# Side-chain swaps in a minibinder for the thioesterase THEM4

The target is an acyl-coenzyme A thioesterase, THEM4, from Gammaproteobacteria, possibly one domain of a larger protein.

Target sequence: MPEQTSSAEEIEAVRHCFACGVDNPIGLHIPFALDADDRCSGIFTPNANHVGYQNTVHGGIIYTALDDVMANVMYLQNRKAHTARCEVRYRHPLKVGETIELLGWIEHERRRRVRVKGEARRKRDNTLIAECDASFMLV

The binder is a helical miniprotein of 79 residues, starting as: SHSYMSKEEIIEEIKRLLRQMLKAGEEERRRLMREIQELLMQLGSPEEVEKLFQQLSEEEAEALKKILRRMRQFREFVQ

Computed backbone of the complex, before any changes:
């Protein structure tokens, strides 16, 4: 899409993102924000629609939240980049109703390569639920 | 953490924090920005944020715009 595409069309597309779009009726609705140190944070409480097995949250839902907190580190800084590689590690199961805090940040940047990390931690006890390590290439 | 502030109370607190941030050094600005972002999330909608803008000085409005551009929920509604 050319950059001269209507801002209304761009707003509509952003508002339907599965992870953070406010208008997606089945979305996660995570409110991401970039802090003064350019780290991106969000908060998410899974419900019964997010289960994978019994009362345990599906790993794909957790990954979606992590992917988007890392993407928003770049997006909220107006940086165009393509994901080159992403690795996720699941450290602890998460149950329905347990709130997680998401944090994403640039670990290292050299030339066109940006290494971005993400963490999902359970709010009540700070347990690391999952973490990501991703490489992006600047356009 | 006060989960049940009225919208009027949230707006007044944001205004107070903005004025404080305009006078603050770098470390205090970091803390204040985070507090303002949390209150903006509680305020919830672009319509309420527009009402807030109508009550701000030019300096305060510019500071708020910089904060909103860093929030995914509000970014596309700010010039």
């Amino acid at each position: 899409m050319p950059e001269q595409t209507s801002s209304a069309e761009e707003i509509e597309a952003v508002r339907h993102c599965f992870a953070c779009g406010v208008d997606n009726p089945i979305g996660l609705h995570i409110p991401f924000a970039l802090d003064a140190d350019d780290r991106c944070s969000g908060i998410f409480t899974p419900n019964a629609n997010h289960v994978g097995y019994q009362n345990t949250v599906h790993g794909g839902i957790i990954y979606t939240a992590l992917d988007d907190v890392m993407a928003n580190v770049m997006y909220l800084q107006n940086r165009k980049a393509h994901t080159a590689r992403c690795e996720v590690r699941y450290r602890h199961p998460l149950k329905v109703g347990e709130t997680i805090e998401l944090l994403g940040w640039i670990e290292h940047e050299r030339r066109r390569r940006v290494r971005v990390k993400g963490e999902a931690r359970r709010k009540r006890d700070n347990t690391l639920i999952a973490e990501c390590d991703a490489s992006f290439m600047l356009v | 953490s006060h989960s049940y502030m009225s919208k009027e109370e949230i707006i007044e607190e944001i205004k107070r924090l903005l004025r404080q941030m305009l006078k603050a050094g770098e470390e205090e600005r970091r803390r204040l920005m985070r507090e303002i972002q949390e209150l903006l999330m509680q305020l919830g909608s672009p319509e309420e944020v527009e009402k807030l803008f109508q009550q701000l000085s030019e300096e305060e409005a510019e500071a708020l715009k910089k904060i909103l551009r860093r929030m995914r929920q509000f970014r596309e509604f700010v010039q």

The target's site includes a strand running from Phe32 to Asp35 and an acidic stretch made of Asp35, Asp37 and Asp38. A helical patch carries Val14, Arg15, Asn72, Tyr75 and Leu76, while loops contribute Cys20, Val22, Pro31, Ala36 and Asn78.

Every structure and binding outcome here comes from a computer model, with nothing measured in the lab. Each mutant is built on the best design so far and compared with it, and its swaps are kept only if it comes out ahead.

## R70A/E76K

What happens with alanine at binder position 70 and lysine at 76? Arg70, in the fourth helix, pairs backbones with the target's Leu34 and forms a salt bridge with Asp38. Glu76, in the fifth, touches the target's Ile11 and hydrogen-bonds to Tyr75.

Predicted affinity falls sharply, and the model cannot place the binder reliably. Alanine cannot form the salt bridge, and lysine brings positive charge near the target's Arg15, so either could be responsible.

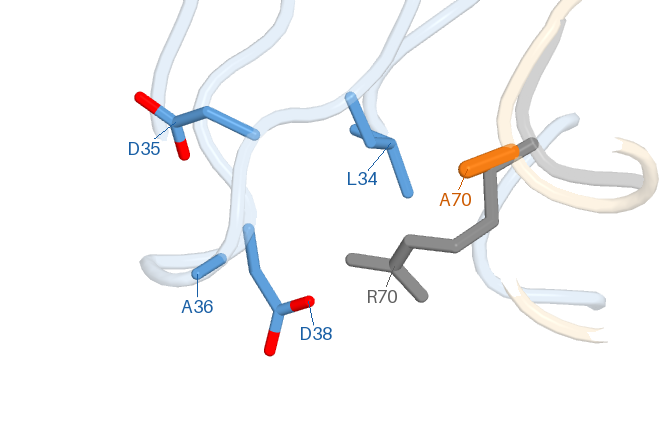
R70A beside the target's Leu34, Asp35 and Asp38, with the old side chain gray, the new one orange and target residues blue. Dashes in these pictures mark polar contacts in a single prediction; the text counts only contacts that most of the models share.

## Q37Y/R70Q

Can glutamine stand in for Arg70 while tyrosine replaces Gln37? Both original residues hydrogen-bond to the backbone of the target's Leu34, Gln37 from the binder's second helix.

Predicted binding is much weaker, with no dependable binding mode. Glutamine lacks a charge to pair with Asp38, and tyrosine may be too bulky to reproduce Gln37's bond.

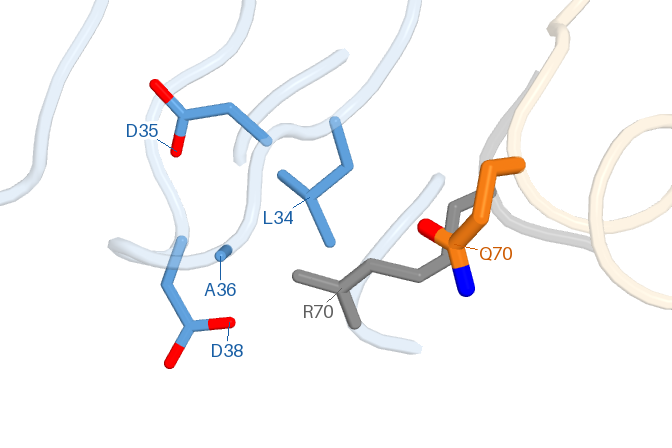
R70Q with the target's Leu34, Asp35, Ala36 and Asp38.

## M71F/E76K

How does phenylalanine at 71 combine with lysine at 76? The binder's Met71, in a loop, only grazes the target's Phe32, Ala33 and Leu76, while Glu76 bonds to Tyr75.

The mutant comes out far behind in the prediction, its position on the target uncertain. The ring may crowd the strand, although the charge reversal at 76 is again a suspect.

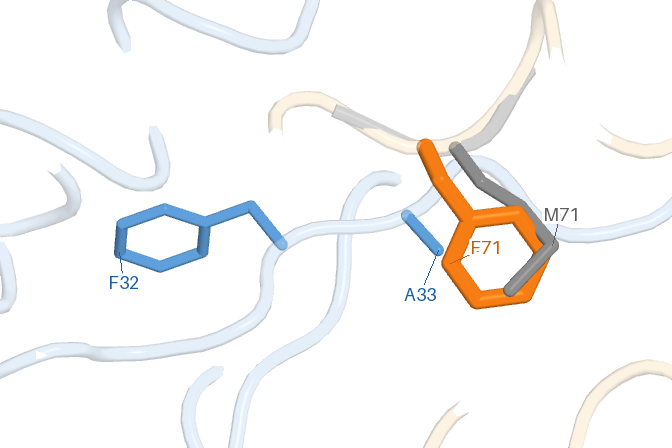
M71F near the target's Phe32 and Ala33.

## E76Y/F77V

What if the aromatic ring moves one place along the binder's fifth helix? Glu76 contacts the target's Ile11 and Tyr75, and Phe77 rests against Arg15.

Predicted affinity is essentially unchanged. The new Tyr76 lies against the target's Ile11 and Arg15 and hydrogen-bonds to the latter, while Val77 makes no lasting contact. Tyrosine may simply take over the phenylalanine's job.

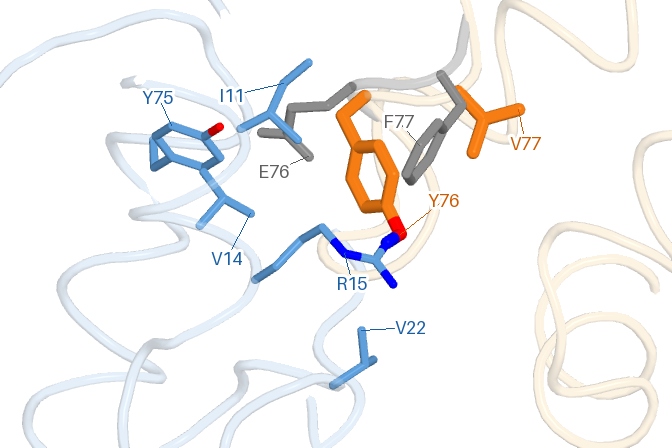
E76Y and F77V among the target's Ile11, Val14, Arg15 and Tyr75.

## R30K/M71V

Do smaller side chains at 30 and 71 matter? Arg30, in the binder's second helix, touches the target's Ala36 and forms a salt bridge with Asp37. Met71 just brushes the strand.

The prediction comes out about level. Lys30 preserves both interactions and Val71 remains peripheral, which probably explains why so little changes.

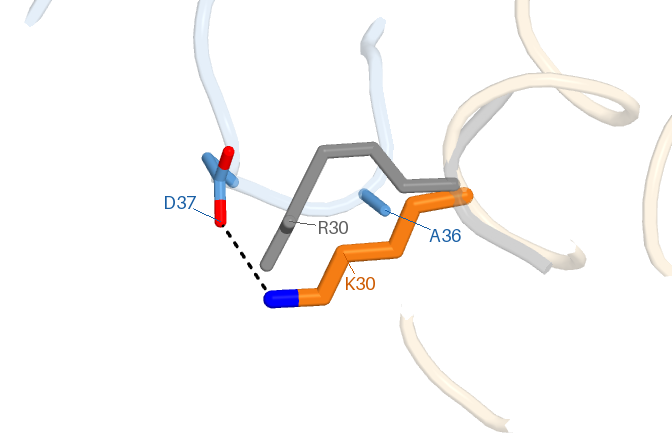
R30K beside the target's Ala36 and Asp37.

## Q37W/R70W

How do tryptophans fare at binder positions 37 and 70? Gln37 and Arg70 both bond to the target's Leu34 backbone, and Arg70 also pairs with Asp38.

The swaps are predicted to weaken binding greatly, and no convincing complex emerges. Large, uncharged rings seem a poor match for exposed backbone and acidic side chains.

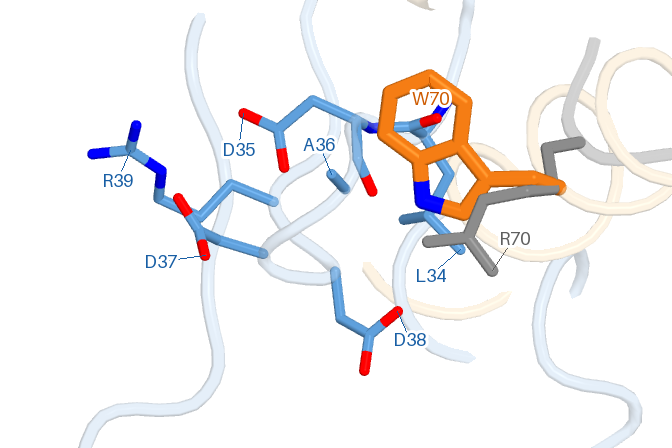
R70W, overlaid on the earlier design's pose, with target residues Leu34 through Arg39.

## M71W/F77R

What about tryptophan at 71 and arginine at 77? The binder's Met71 lightly touches the target's Phe32 and Ala33, and Phe77 leans on Arg15.

Predicted affinity falls steeply, and the model settles on no clear arrangement. Tryptophan may not fit beside the strand, and the new arginine could repel Arg15.

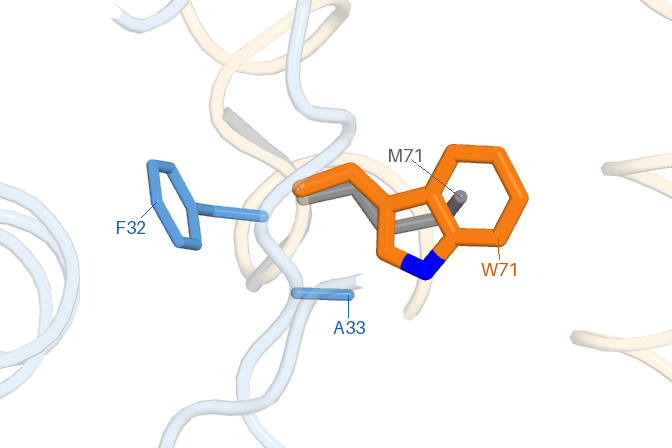
M71W near the target's Phe32 and Ala33.

## M33H/R34D

What do histidine and aspartate do in the binder's second helix? Met33 lies against the target's Asp35 and Ala36, and Arg34 hydrogen-bonds to Ser41.

Predicted binding is stronger, making this the best design so far. His33 keeps methionine's contacts. Asp34 gives up Ser41 but bonds to the backbone of Ala36, as Arg30 now does too. These bonds may outweigh the repulsion between Asp34 and the target's nearby Asp35, though neither swap can be credited alone.

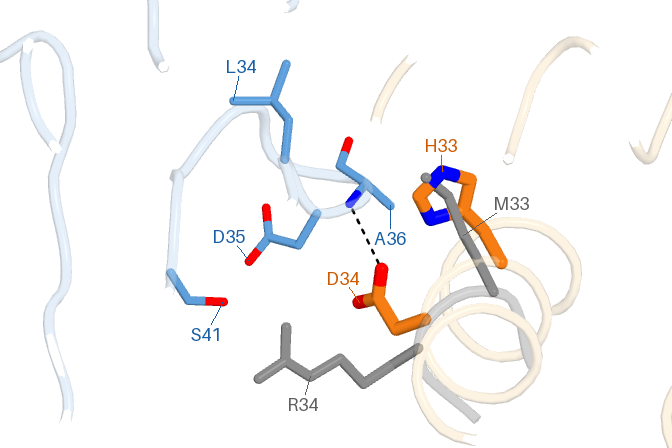
M33H and R34D with the target's Leu34, Asp35, Ala36 and Ser41.

## H33F/R70F

Can phenylalanines serve at 33 and 70? The binder's His33 touches the target's Asp35 and Ala36, while Arg70 engages Leu34, Asp35 and Asp38.

This mutant lands far behind in the prediction. Phe70 still pairs backbones with Leu34 but loses the Asp35 bond and the Asp38 salt bridge. Phe33 disengages, and Arg30 lets go of Ala36. New contacts from the binder's Pro46 and Glu76 to Arg15 apparently cannot make up for a looser hold on the acidic stretch.

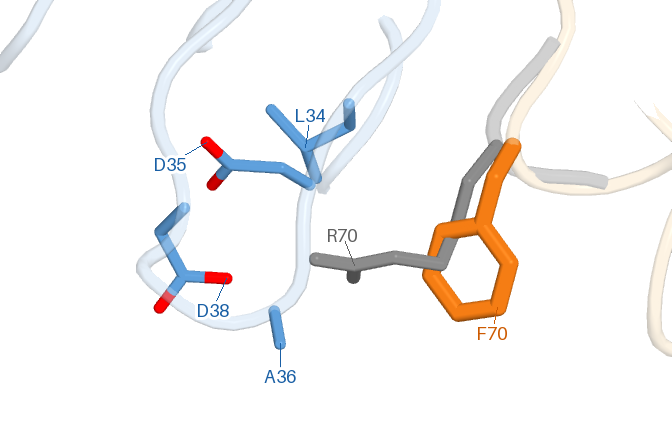
R70F beside the target's Leu34, Asp35 and Asp38.

## R72K/E76V

What follows from lysine at 72 and valine at 76? The binder's loop residue Arg72 pairs backbones with the target's Phe32 and reaches Val14, Cys20, Tyr75 and Leu76. Glu76 bonds to Tyr75.

Predicted affinity holds roughly steady. Lys72 keeps most of those contacts, trading Val14 for a hydrogen bond to the target's Asn72, and Val76 meets the target's Ile11 and Val14. A long, positive side chain seems sufficient at 72.

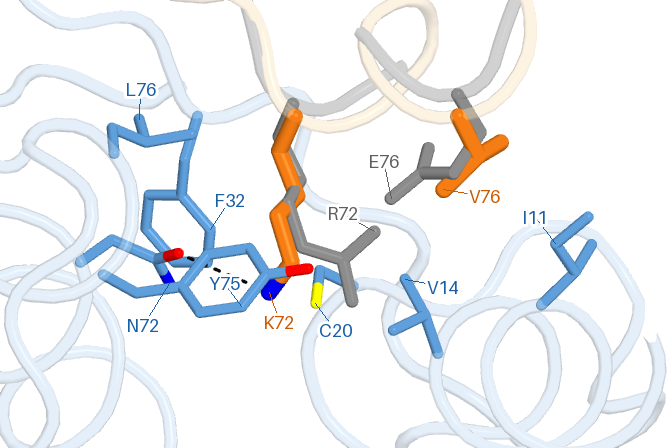
R72K and E76V among the target's Ile11, Val14, Cys20, Phe32, Asn72, Tyr75 and Leu76.

## D34M/E76I

What if two of the binder's acids become hydrophobic? Asp34 bonds to the target's Ala36 backbone, and Glu76 to Tyr75.

Predicted binding is weaker. Met34 touches Asp35 and Ala36 without a hydrogen bond, and Ile76 meets Val14 and Arg15. His33 loses its contacts and Arg30 its bond to Ala36. Since valine was tolerated at 76, disruption around position 34 is the likelier cause.

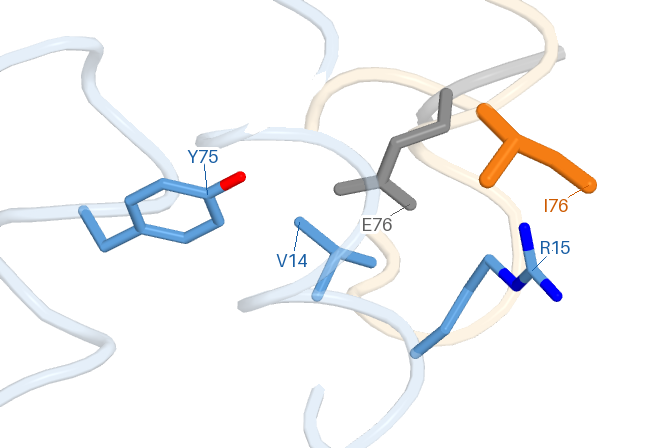
E76I with the target's Val14, Arg15 and Tyr75.

## R30K/Q73P

How does lysine at 30 pair with proline at 73? The binder's Arg30 holds the target's Ala36 and Asp37. Gln73, at the start of the fifth helix, only skims Val22 and Pro31.

Predicted affinity rises, and this becomes the best design so far. Lys30 keeps the salt bridge and Pro73 settles against Val22. The binder's Met41 gains contact with Phe32, and Met71 rests on Ala33, although residues 30, 75 and 76 lose hydrogen bonds. Proline often suits a helix's first turn and may steady this segment, but it is never tested alone.

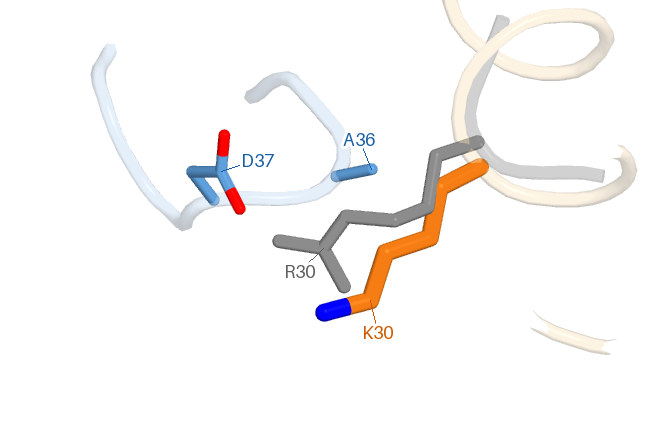
R30K next to the target's Ala36 and Asp37.

## M5L/M71V

What comes of replacing two of the binder's methionines? Met5 has no regular contact with the target, while Met71 now sits against Ala33.

The pair is predicted to weaken binding substantially. Leu5 stays clear and Val71 still touches Ala33, but Met41 loses Phe32. Valine was tolerated earlier, so its branched shape may be awkward only in the design carrying Pro73. Leu5 could also affect the fold.

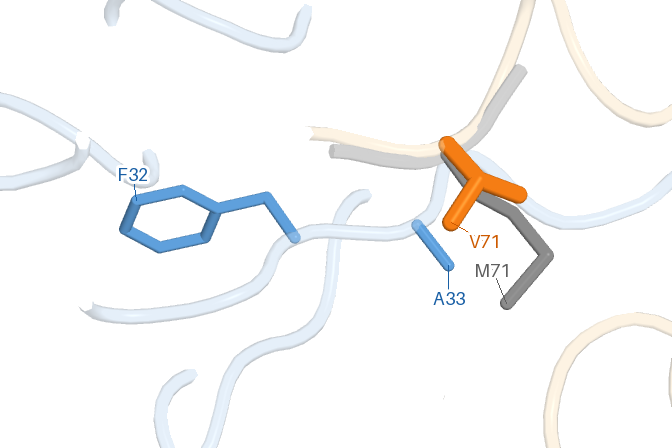
M71V beside the target's Phe32 and Ala33.

## M41L/M71V

And if M71V comes with leucine at 41? Met41, in the binder's second helix, spans the target's Pro31 and Phe32, with Met71 against Ala33.

The mutant comes out behind in the prediction. Val71 keeps Ala33, but Leu41 reaches only Pro31. Lost packing against Phe32 may contribute, even though Glu76 regains its bond to Tyr75.

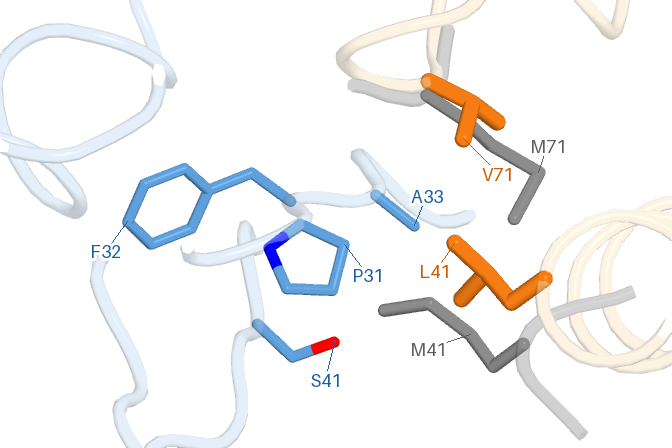
M41L and M71V with the target's Pro31, Phe32, Ala33 and Ser41.

## E59K/E76F

What happens when two glutamates give way to lysine and phenylalanine? Glu59, in the binder's fourth helix, is off the interface, while Glu76 now lies against the target's Val14 and Arg15.

Predicted affinity falls. Lys59 stays out of contact, Phe76 keeps only Val14, and Arg72 loses its packing against the target's Phe32 and Leu76. Unlike tyrosine, phenylalanine cannot hydrogen-bond to Arg15 through its side chain, which may let this region shift.

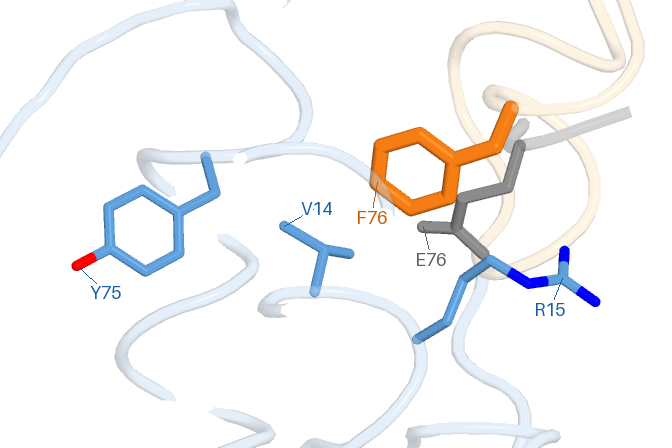
E76F near the target's Val14, Arg15 and Tyr75.

## I11K/M71V

How does lysine in the binder's first helix combine with valine at 71? The binder's Ile11 does not engage the target, and Met71 contacts Ala33.

Predicted binding is far weaker. Val71 retains Ala33, and Met41 again loses Phe32. Lys11 makes no target contact and might disturb the binder's own packing, but the contacts alone do not explain so large a drop.

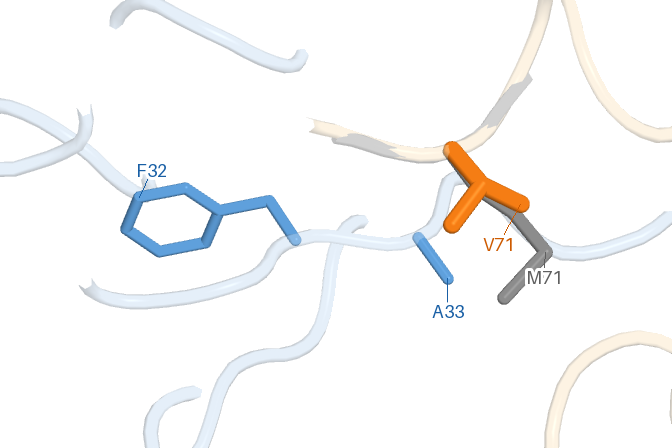
M71V with the target's Phe32 and Ala33.

## M71V/E76F

What do valine at 71 and phenylalanine at 76 do together? The binder's Met71 touches the target's Ala33, and Glu76 touches Val14 and Arg15.

Predicted affinity falls a long way, leaving no trustworthy model of the complex. The swaps flank Arg72, and their combined effect may unseat it.

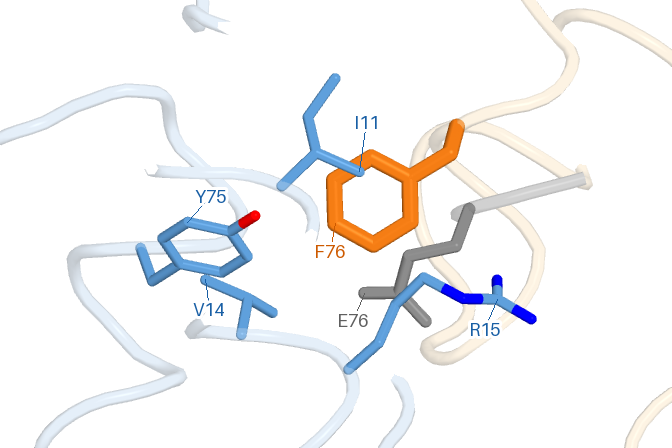
E76F among the target's Ile11, Val14, Arg15 and Tyr75.

## S45D/E58G

Do swaps away from the site register? Neither the binder's Ser45, in a loop, nor Glu58, in the fourth helix, makes sustained contact with the target.

Predicted binding stays about the same. Asp45 and Gly58 also remain off the interface, and the fold appears to tolerate them.

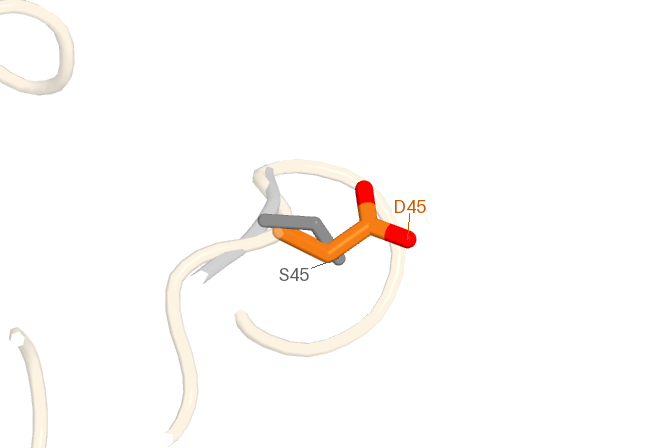
S45D, with no target residue close enough to draw.

## R75N/E76R

What if the arginine moves from binder position 75 to 76, leaving asparagine behind? Arg75 lies against the target's Tyr75 and hydrogen-bonds to Asn78, while Glu76 meets Val14 and Arg15.

The mutant finishes far behind in the prediction. Asn75 only grazes the target's Leu76, Arg76 only grazes Val22, and Arg72 loses its packing against Phe32 and Leu76. Asparagine is probably too short to reach Asn78, and Arg76 may be repelled by Arg15.

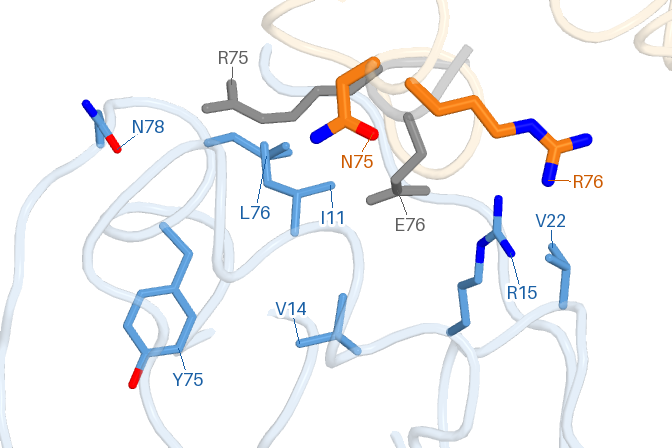
R75N and E76R among the target's Val14, Arg15, Val22, Tyr75, Leu76 and Asn78.

## What this target wants

The best design overall carries R30K/M33H/R34D/Q73P. Its interface is modelled with confidence, and its predicted binding is much stronger than the starting design's.

Final sequence: SHSYMSKEEIIEEIKRLLRQMLKAGEEERKRLHDEIQELLMQLGSPEEVEKLFQQLSEEEAEALKKILRRMRPFREFVQ

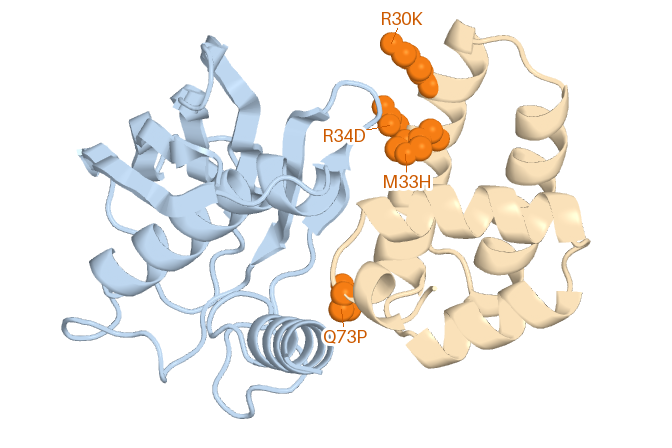
The final complex, with the target pale blue, the binder pale orange and side chains that differ from the start as orange spheres.

Swaps always came in pairs, so preferences at single positions are inferences. The predictions favor a binder that pairs backbones with the target's Leu34 and Phe32 through positions 70 and 72. They favor arginine at 70, facing Asp38, and either arginine or lysine at 72.

Along the binder's second helix, they favor a positive residue at 30 for the target's Asp37, His33 with Asp34 beside Asp35 and Ala36, and Gln37 to bond with the strand's backbone. Flexible methionines at 41 and 71 suit the target's Pro31, Phe32 and Ala33. In the fifth helix, the preferred set is Pro73 against Val22, Arg75 reaching the target's Tyr75 and Asn78, and Glu76 near Arg15, although tyrosine and valine were tolerated at 76 in earlier designs.

The predictions argue against uncharged residues at binder position 70, aromatic rings at 37 or 71, and positive charge at 76 or 77. In the design carrying Pro73, they also disfavor valine at 71 and phenylalanine at 76.